The site on MepB, a protein from Weeksellaceae, poses a problem of mixed chemistry. Aromatic side chains on its strands and loops lie among flexible, positively charged lysines and arginines, so a binder must cover hydrophobic surface without stripping water from charges it cannot pair. The binder here is a helical miniprotein of 68 residues. All structures are computed models of the complex, and all binding outcomes are predictions drawn from them, not measurements.

Target sequence: MINEIYKLDDLIFKPLNYHLSEIHPDKEADEYFGFDFKINDIKIKFRKSKLTPKKIGQFVTFWKRDQNRKTVPFDVDDDSDFYIILMEEDAKAGFFIFPKSILEKEDLISSQLKAGKRGFRIYSDWHFPTSKQAEKTKIWQTRYFINFSDTENSILEKFETILNSKNQ

Starting binder: MEPTDERRAAIRRALRDYFESHDPDGRGRFSIFPDAFDLAGLDLSDDDIEDHFDELMSFADEILDELR

Modelled complex:
């Protein structure tokens, strides 16, 4: 799994002159390949979604432990700026890079009066869900999805656009 | 609704039975629930698990605390 972070470094971070540093495994999310790292001063939480053979899309567990060792959603006040979710399915692969703000908007991380979620379904550009709710979910999620089959210039441009969205 | 309370008790019992024989070392919480429910004969679909994932995670936390 750390090899996948170094692949992102070679494909994206180095070409854009971002310095990868401070890679720490999240022991509580080992099955979901949890890591924290930085690119320059940008703090990133890294996860991998899990194949669910009987359903369209994949599922990602998206939680931490509180001081009582209970599982809780991530929180808007957490010290992270972006969340990367790697997705692999047969010969297809890509990743999501979510700004914290979109996860808050979609109630996936906790805020002052809104509880987040500890897991959610995730859809790439190669998933075609049939329910209206799932289609709406795919629409907003794929705005933050980068397919490794895209051209290098397209990948780099989209990554940098998303990374700079906080200035909008 | 009494059937809802009975269903919650059955879910907790299924999770307890599963964790007594399986180490839940943080591995695949989503995978754990279908396996535990299948083993216990509970008819819970993947949609049910997703819709109630936060509640199921809390049940798992409670049960693991009781077993430690």
């Amino acid at each position: 799994m750390i090899n996948e972070i170094y692949k992102l470094d070679d494909l994206i971070f180095k070409p854009l002159n971002y310095h990868l540093s401070e890679i720490h495994p999240d022991k509580e999310a080992d099955e979901y390949f949890g890591f924290d790292f930085k690119i320059n001063d940008i703090k990133i939480k890294f996860r991998k979604s899990k194949l669910t053979p009987k359903k369209i899309g994949q599922f990602v567990t998206f939680w931490k432990r509180d001081q009582n060792r209970k599982t809780v959603p991530f929180d808007v006040d957490d010290d992270s700026d972006f969340y990367i979710i790697l997705m692999e399915e047969d010969a297809k692969a890509g990743f999501f890079i979510f700004p914290k703000s979109i996860l808050e908007k979609e109630d996936l991380i906790s805020s002052q009066l809104k509880a987040g979620k500890r897991g959610f379904r995730i859809y790439s550009d190669w998933h075609f869900p049939t329910s209206k709710q799932a289609e709406k979910t795919k629409i907003w999620q794929t705005r933050y999805f980068i397919n490794f089959s895209d051209t290098e210039n397209s990948i780099l441009e989209k990554f940098e656009t998303i990374l700079n969205s906080k200035n909008q | 609704m009494e059937p809802t309370d009975e269903r919650r008790a059955a879910i907790r019992r299924a999770l307890r039975d599963y964790f007594e024989s399986h180490d839940p070392d943080g591995r695949g919480r989503f995978s754990i629930f279908p396996d535990a429910f299948d083993l216990a004969g509970l008819d819970l679909s993947d949609d049910d698990i997703e819709d109630h994932f936060d509640e199921l995670m809390s049940f798992a936390d409670e049960i693991l605390d009781e077993l430690r």

Each step edits the template, meaning the best design so far. Edits always refer to binder residues, and target residues are identified as such.

Step 1 evaluates Asp61Lys; the predicted verdict is detrimental. In helix 3, Asp61 forms a salt bridge with target Arg65, rests against target Lys70 and Thr71, and hydrogen bonds to that threonine's backbone and side chain. The variant cannot be placed reliably, plausibly because lysine removes the hydrogen bond acceptors and brings positive charge into a positive patch. Asp61 stays.

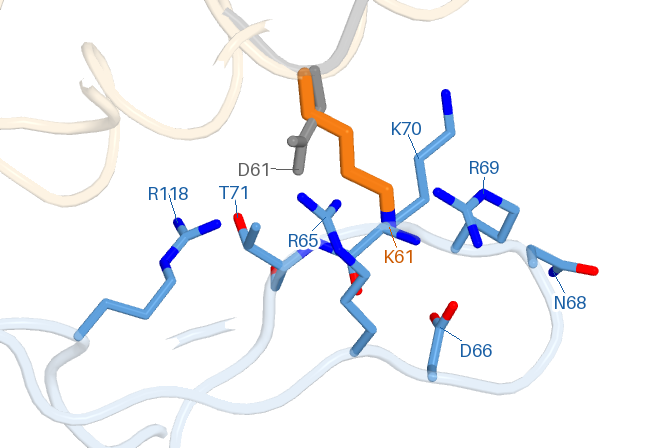
Asp61Lys laid onto the earlier pose near target Arg65, Lys70 and Thr71, with the old side chain gray, the new one orange and target residues blue. Only one of the repeated predictions is pictured each time, with dashes for its possible hydrogen bonds; the text follows the consensus of the predictions, so the two can differ.

With Asp54Ala/Met57Arg in place at step 2, the binder is predicted to underperform the template. Both helix 3 residues normally meet target Arg118: Asp54 through a salt bridge and hydrogen bonds, Met57 through packing that extends to target Trp63 and Thr71. The variant's pose is uncertain. Removing an acid and adding a cation beside an arginine could each hurt, and the pair is dropped.

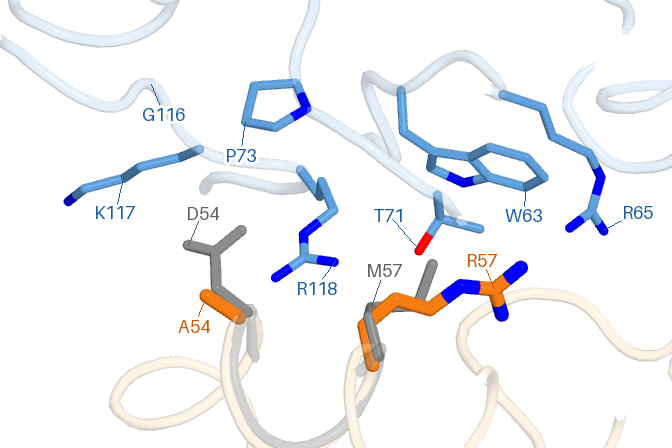
Asp54Ala/Met57Arg laid onto the earlier pose near target Trp63, Thr71 and Arg118.

Step 3 logs Phe53Val. Predicted affinity for the target: worsened. The Phe53 ring reaches from helix 3 to target Phe59, Thr61, Arg118 and Gly119. No dependable pose emerges with valine, which is probably too short to cover that surface. The template keeps Phe53.

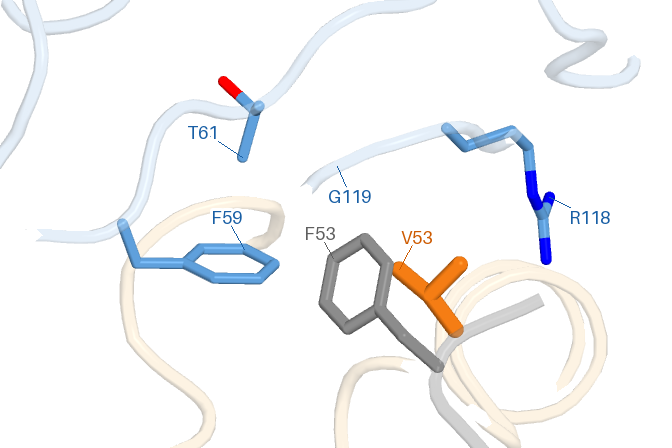
Phe53Val with target Phe59, Thr61, Arg118 and Gly119.

Step 4 changes the binder by Pro34Phe, and what follows for modelled binding is enhancement. Pro34, in helix 2, has no lasting contact, whereas phenylalanine lies against target Pro53, a favorable kind of pairing between an aromatic face and a proline ring. Binder Asp46 also gains packing against target Lys54 and hydrogen bonds to the backbone of target Lys54 and Lys55, suggesting that this loop is held more closely. Phe34 enters the template.

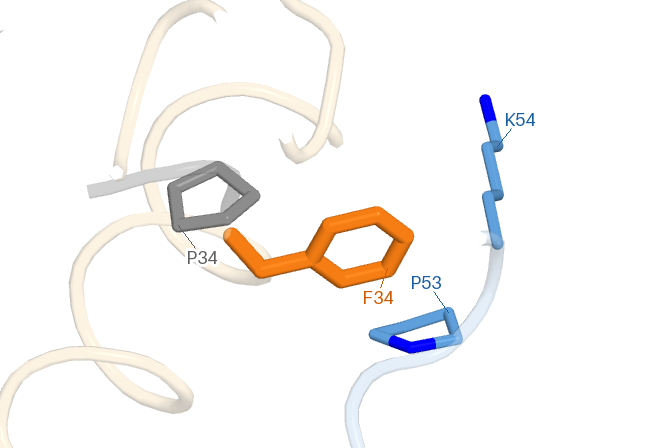
Pro34Phe with target Pro53 and Lys54.

At step 5, the predicted effect of Glu50Trp/Asp61His on binding is a large reduction. Glu50, in helix 3, makes salt bridges to target Lys55 and Arg121 and leans on target Phe59, while Asp61 hydrogen bonds to target Thr71. The variant has no trustworthy placement. Trading both acids for rings likely spoils the polar fit, though their shares cannot be separated. Neither edit is kept.

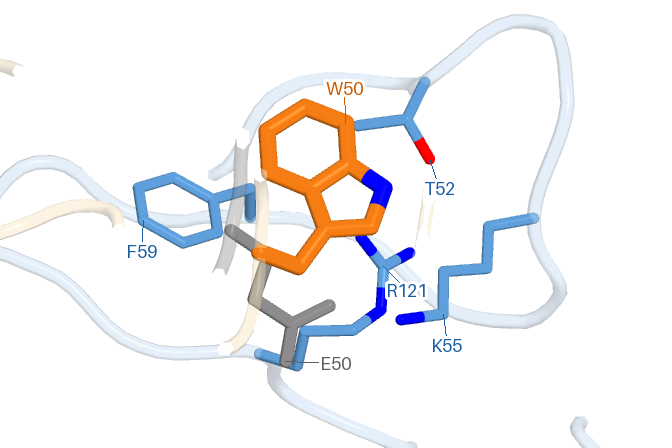
Glu50Trp with target Lys55, Phe59 and Arg121.

Computed affinity following Met57Leu/Asp61Gln, step 6, turns out lower. With the new pose unresolved, only the old contacts offer clues. Branched leucine may fit among target Trp63, Thr71 and Arg118 less easily than flexible methionine, and glutamine, longer than aspartate and neutral, may miss the hydrogen bonds to the threonine. The template stands.

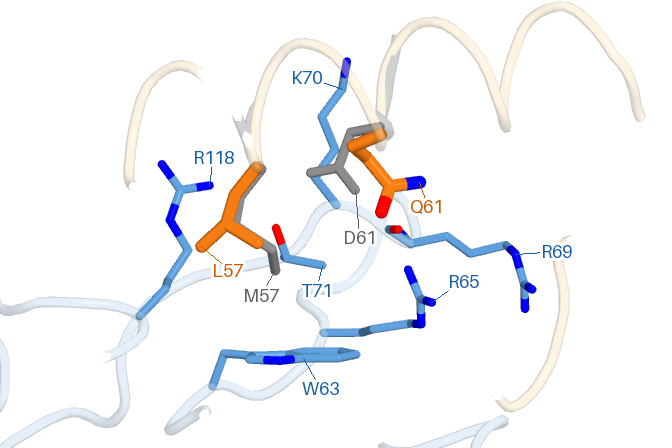
Met57Leu/Asp61Gln laid onto the earlier pose near target Trp63, Arg65, Thr71 and Arg118.

Step 7 evaluates Gly28Asp; the predicted verdict is beneficial. This loop glycine only grazes target Lys50. Aspartate supplies a side chain that both lies against the lysine and forms a salt bridge with it, which probably explains the gain. Asp28 is carried forward.

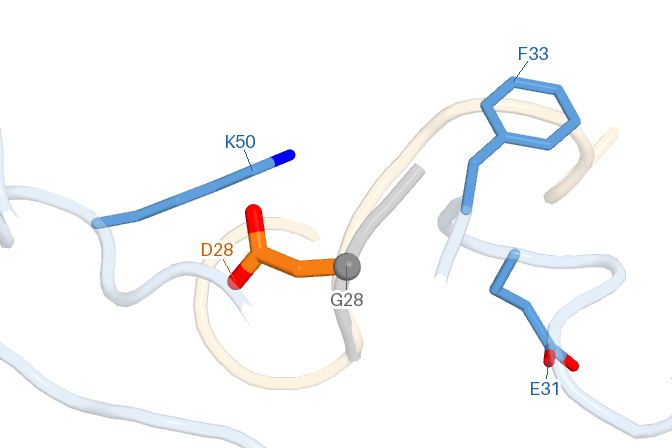
Gly28Asp with target Glu31, Phe33 and Lys50.

With Asp25Ala/Asp46Glu in place at step 8, the binder is expected to outbind the template. In helix 3, Glu46 keeps the aspartate's hydrogen bonds to target Thr52 and the backbone of target Lys54 and Lys55. One methylene longer, it also packs along that whole stretch and reaches target Arg121 for a salt bridge. Loop residue 25 remains peripheral, though alanine may ease repulsion from target Asp30. The contacts point toward Glu46, but neither edit is tested alone, and both join the template.

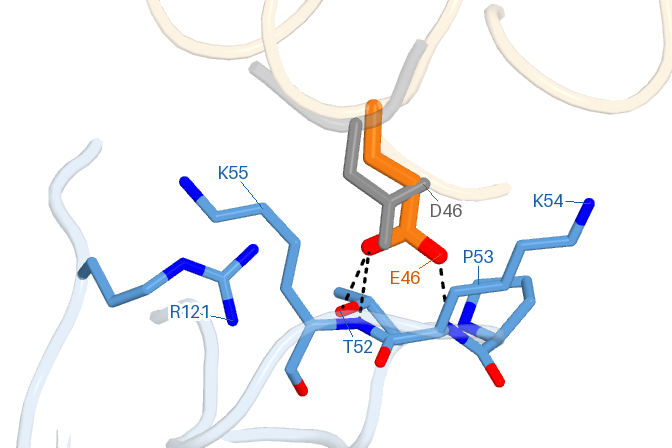
Asp46Glu with target Thr52, Pro53, Lys54, Lys55 and Arg121.

Step 9 logs Phe30Tyr/Asp61Leu. Predicted affinity: much worsened. Phe30, in helix 2, sits against target Thr52 and Phe59, where an added hydroxyl might be hard to accommodate. Leucine's side chain cannot replace the hydrogen bonds from Asp61 to target Thr71. Without a reliable pose, either explanation remains possible, and both edits are discarded.

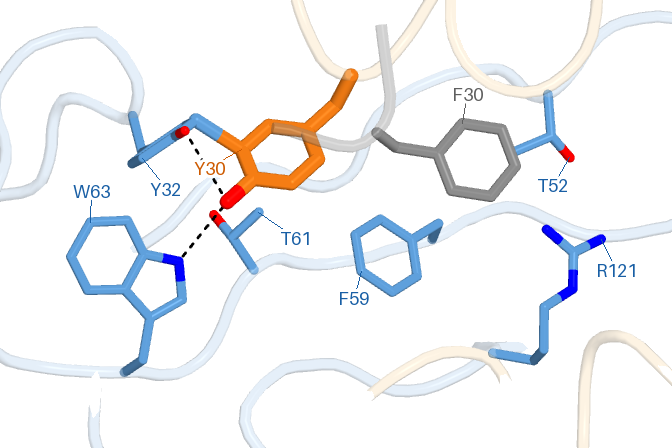
Phe30Tyr with target Thr52, Phe59 and Thr61.

Step 10 changes the binder by Glu50Gln, and what follows for predicted binding is impairment. Glutamine retains the packing against target Phe59 and Arg121, but the salt bridges to target Lys55 and Arg121 give way to a hydrogen bond with the arginine. Binder Glu46 loses its bridge to that arginine too. Because the shape hardly changes, charge appears to be what matters. Glu50 stays.

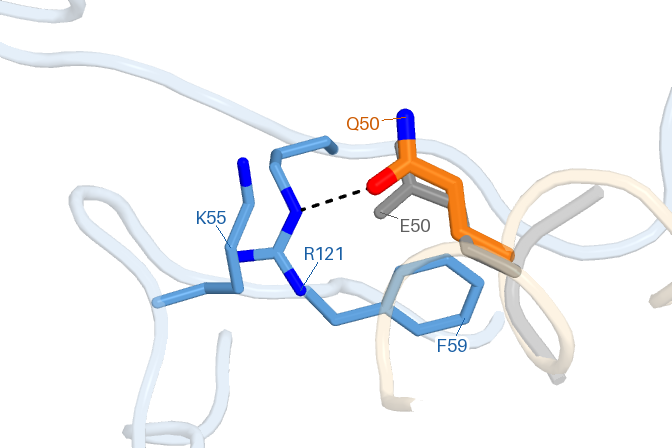
Glu50Gln with target Lys55, Phe59 and Arg121.

At step 11, the modelled effect of Pro3Leu/Arg29Pro on binding is an improvement. Arg29, in helix 2, pairs with target Glu31 but also sits near the like charge of target Arg65. Proline gives up both and rests on target Thr61. Binder Asp61 regains its salt bridge to target Arg65 and binder Asp54 gains packing against target Lys117, while binder Asp28 loses its bridge to target Lys50. Loop residue 3 makes no persistent contact in either form, so relieved repulsion and new packing at 29 are the likelier causes, although that edit is not isolated. Both are kept.

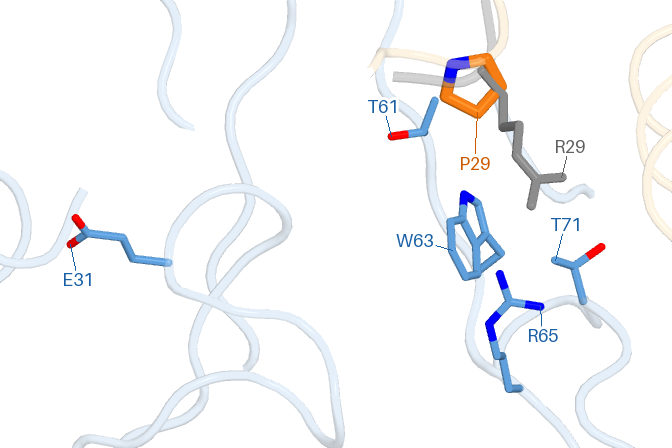
Arg29Pro with target Glu31, Thr61 and Arg65.

Predicted affinity following Asp61Lys, applied to the current template at step 12, turns out far lower. The aspartate's links to target Arg65, Lys70 and Thr71 disappear, lysine finds no stable partner, and the binder adopts a different pose. As in step 1, charge reversal and lost hydrogen bonds are the probable reasons. The edit is rejected.

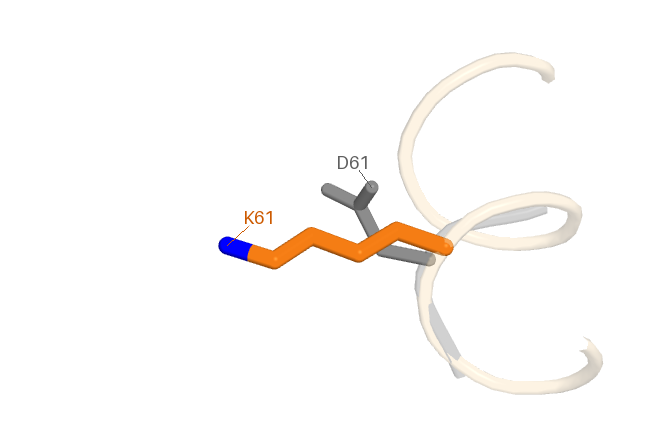
Asp61Lys, with the old binder laid onto the variant's pose.

Step 13 evaluates Phe53Val on the same template; the computed verdict is detrimental. Here phenylalanine touches target Phe59, Arg118 and Gly119, whereas valine reaches only the first of these. This supports the earlier inference that a small hydrophobic side chain leaves too much uncovered. Phe53 remains.

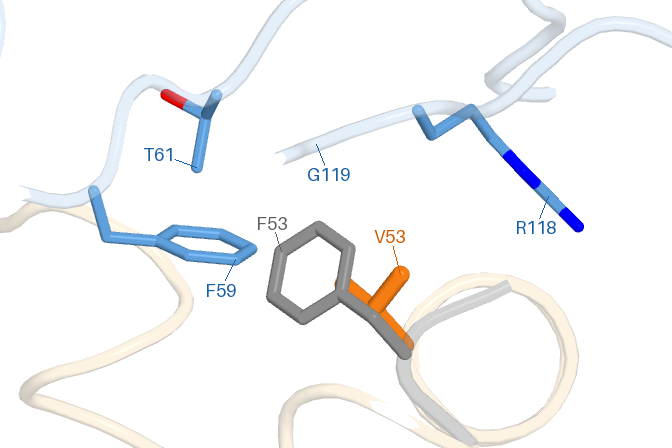
Phe53Val with target Phe59, Thr61, Arg118 and Gly119.

With Glu50Tyr/Met57Arg in place at step 14, the binder is predicted to fall far short of the template. Tyrosine lacks the charge that pairs Glu50 with target Lys55 and Arg121, and arginine would put a cation where Met57 meets target Arg118. Both may contribute, but no credible pose is available to show how. Neither is retained.

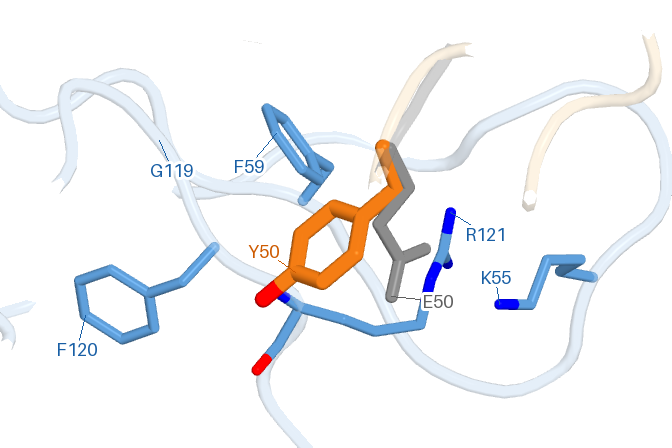
Glu50Tyr laid onto the earlier pose near target Lys55, Phe59 and Arg121.

Step 15 logs Ser58Asp/Asp65Glu. Predicted affinity: roughly maintained. In helix 3, residue 58 exchanges a hydrogen bond to target Arg118 for a salt bridge, while residue 65 loses its bridge to target Lys70. Binder Asp54 also slips off target Lys117. Gains and losses may cancel, or each may matter little. The template is unchanged.

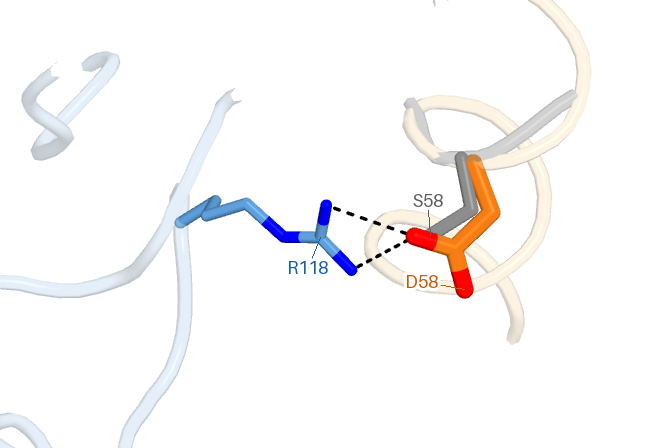
Ser58Asp with target Arg118.

Step 16 changes the binder by Arg27Ser/Met57Arg, and what follows for modelled binding is severe impairment. Loop residue 27 loses only a glancing contact with target Tyr32. Arg57 still touches target Arg118 but lacks methionine's packing against target Trp63 and Thr71. The pose shifts, and binder Asp54, Asp61 and Asp65 lose their respective interactions with target Lys117, Arg65 and Lys70. The pair is dropped.

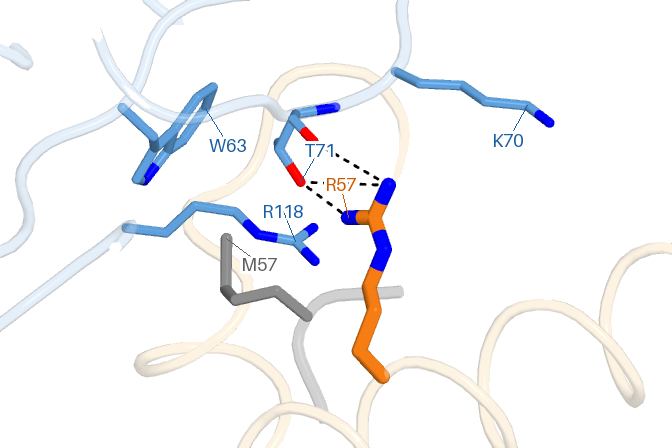
Met57Arg with target Trp63, Lys70, Thr71 and Arg118.

At step 17, the predicted effect of Arg27Ser alone on binding is about neutral. A faint contact with target Tyr32 becomes a faint one with target Glu31, and the template keeps Arg27. This implicates Met57Arg in the previous loss, presumably because it places a charge where nonpolar packing is needed.

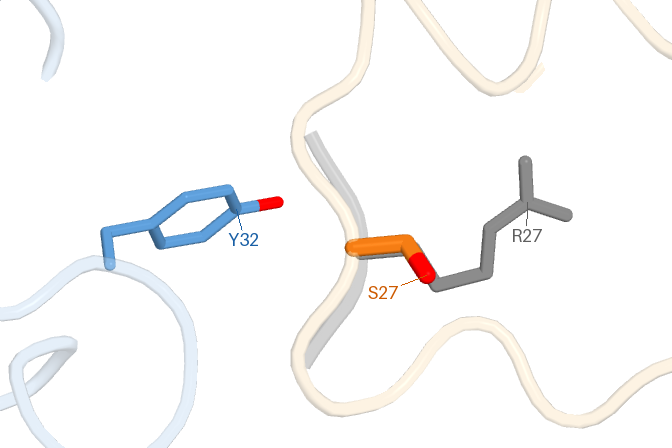
Arg27Ser with target Tyr32.

Computed affinity following Phe53Asn/Ser58Asn, step 18, turns out lower. Asn58 preserves serine's hydrogen bond to target Arg118. Asn53, like valine, keeps target Phe59 but loses target Arg118 and Gly119. Binder Pro29 picks up target Trp63, while binder Asp54 parts from target Lys117. The missing ring is the likelier cause, though the edits are not separated, and neither is adopted.

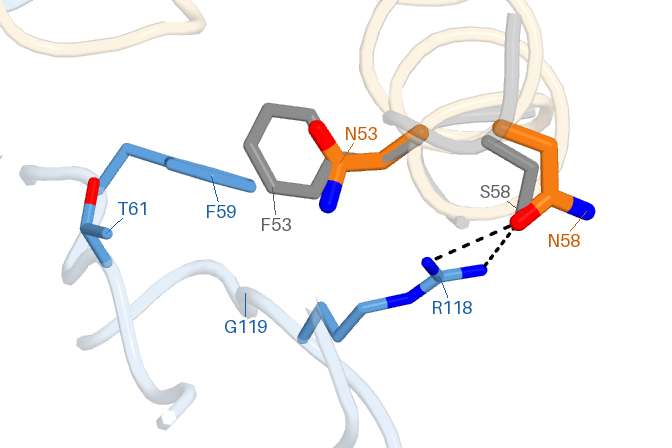
Phe53Asn/Ser58Asn with target Phe59, Thr61, Arg118 and Gly119.

The best design overall is the template from step 11, carrying Pro3Leu/Asp25Ala/Gly28Asp/Arg29Pro/Pro34Phe/Asp46Glu. Its interface is modelled with confidence, and its predicted binding is far better than that of the start.

Final binder: MELTDERRAAIRRALRDYFESHDPAGRDPFSIFFDAFDLAGLDLSEDDIEDHFDELMSFADEILDELR

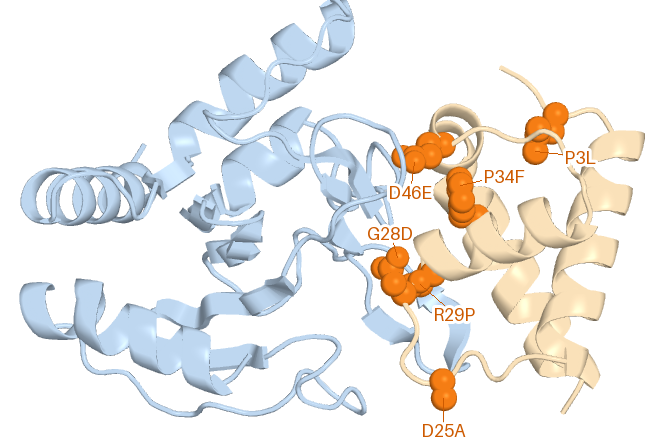
The whole final complex, with the target pale blue, the binder pale orange and side chains that differ from the start as orange spheres.

For this target, the predictions favor a helix 3 that surrounds nonpolar side chains with acids. Glu46 and Glu50 engage the region of target Lys55 and Arg121, Asp54 pairs with target Arg118, and Asp61 ties together target Arg65 and Thr71. Single edits support the acids at 50 and 61, while the evidence at 46 and 54 comes from paired edits. Between them, position 53 suits a broad aromatic ring and position 57 a flexible, uncharged methionine. Outside that helix, the models favor Phe34 against target Pro53 and Asp28 beside target Lys50, with Pro29 and Phe30 adding packing whose separate value is untested. Position 27 tolerates serine, and positions 58 and 65 tolerate the paired change tried. The changes to avoid are shrinking Phe53, removing the negative charge at 50 or 61, and placing a positive charge at 57, 61 or probably 29, next to the target's own arginines.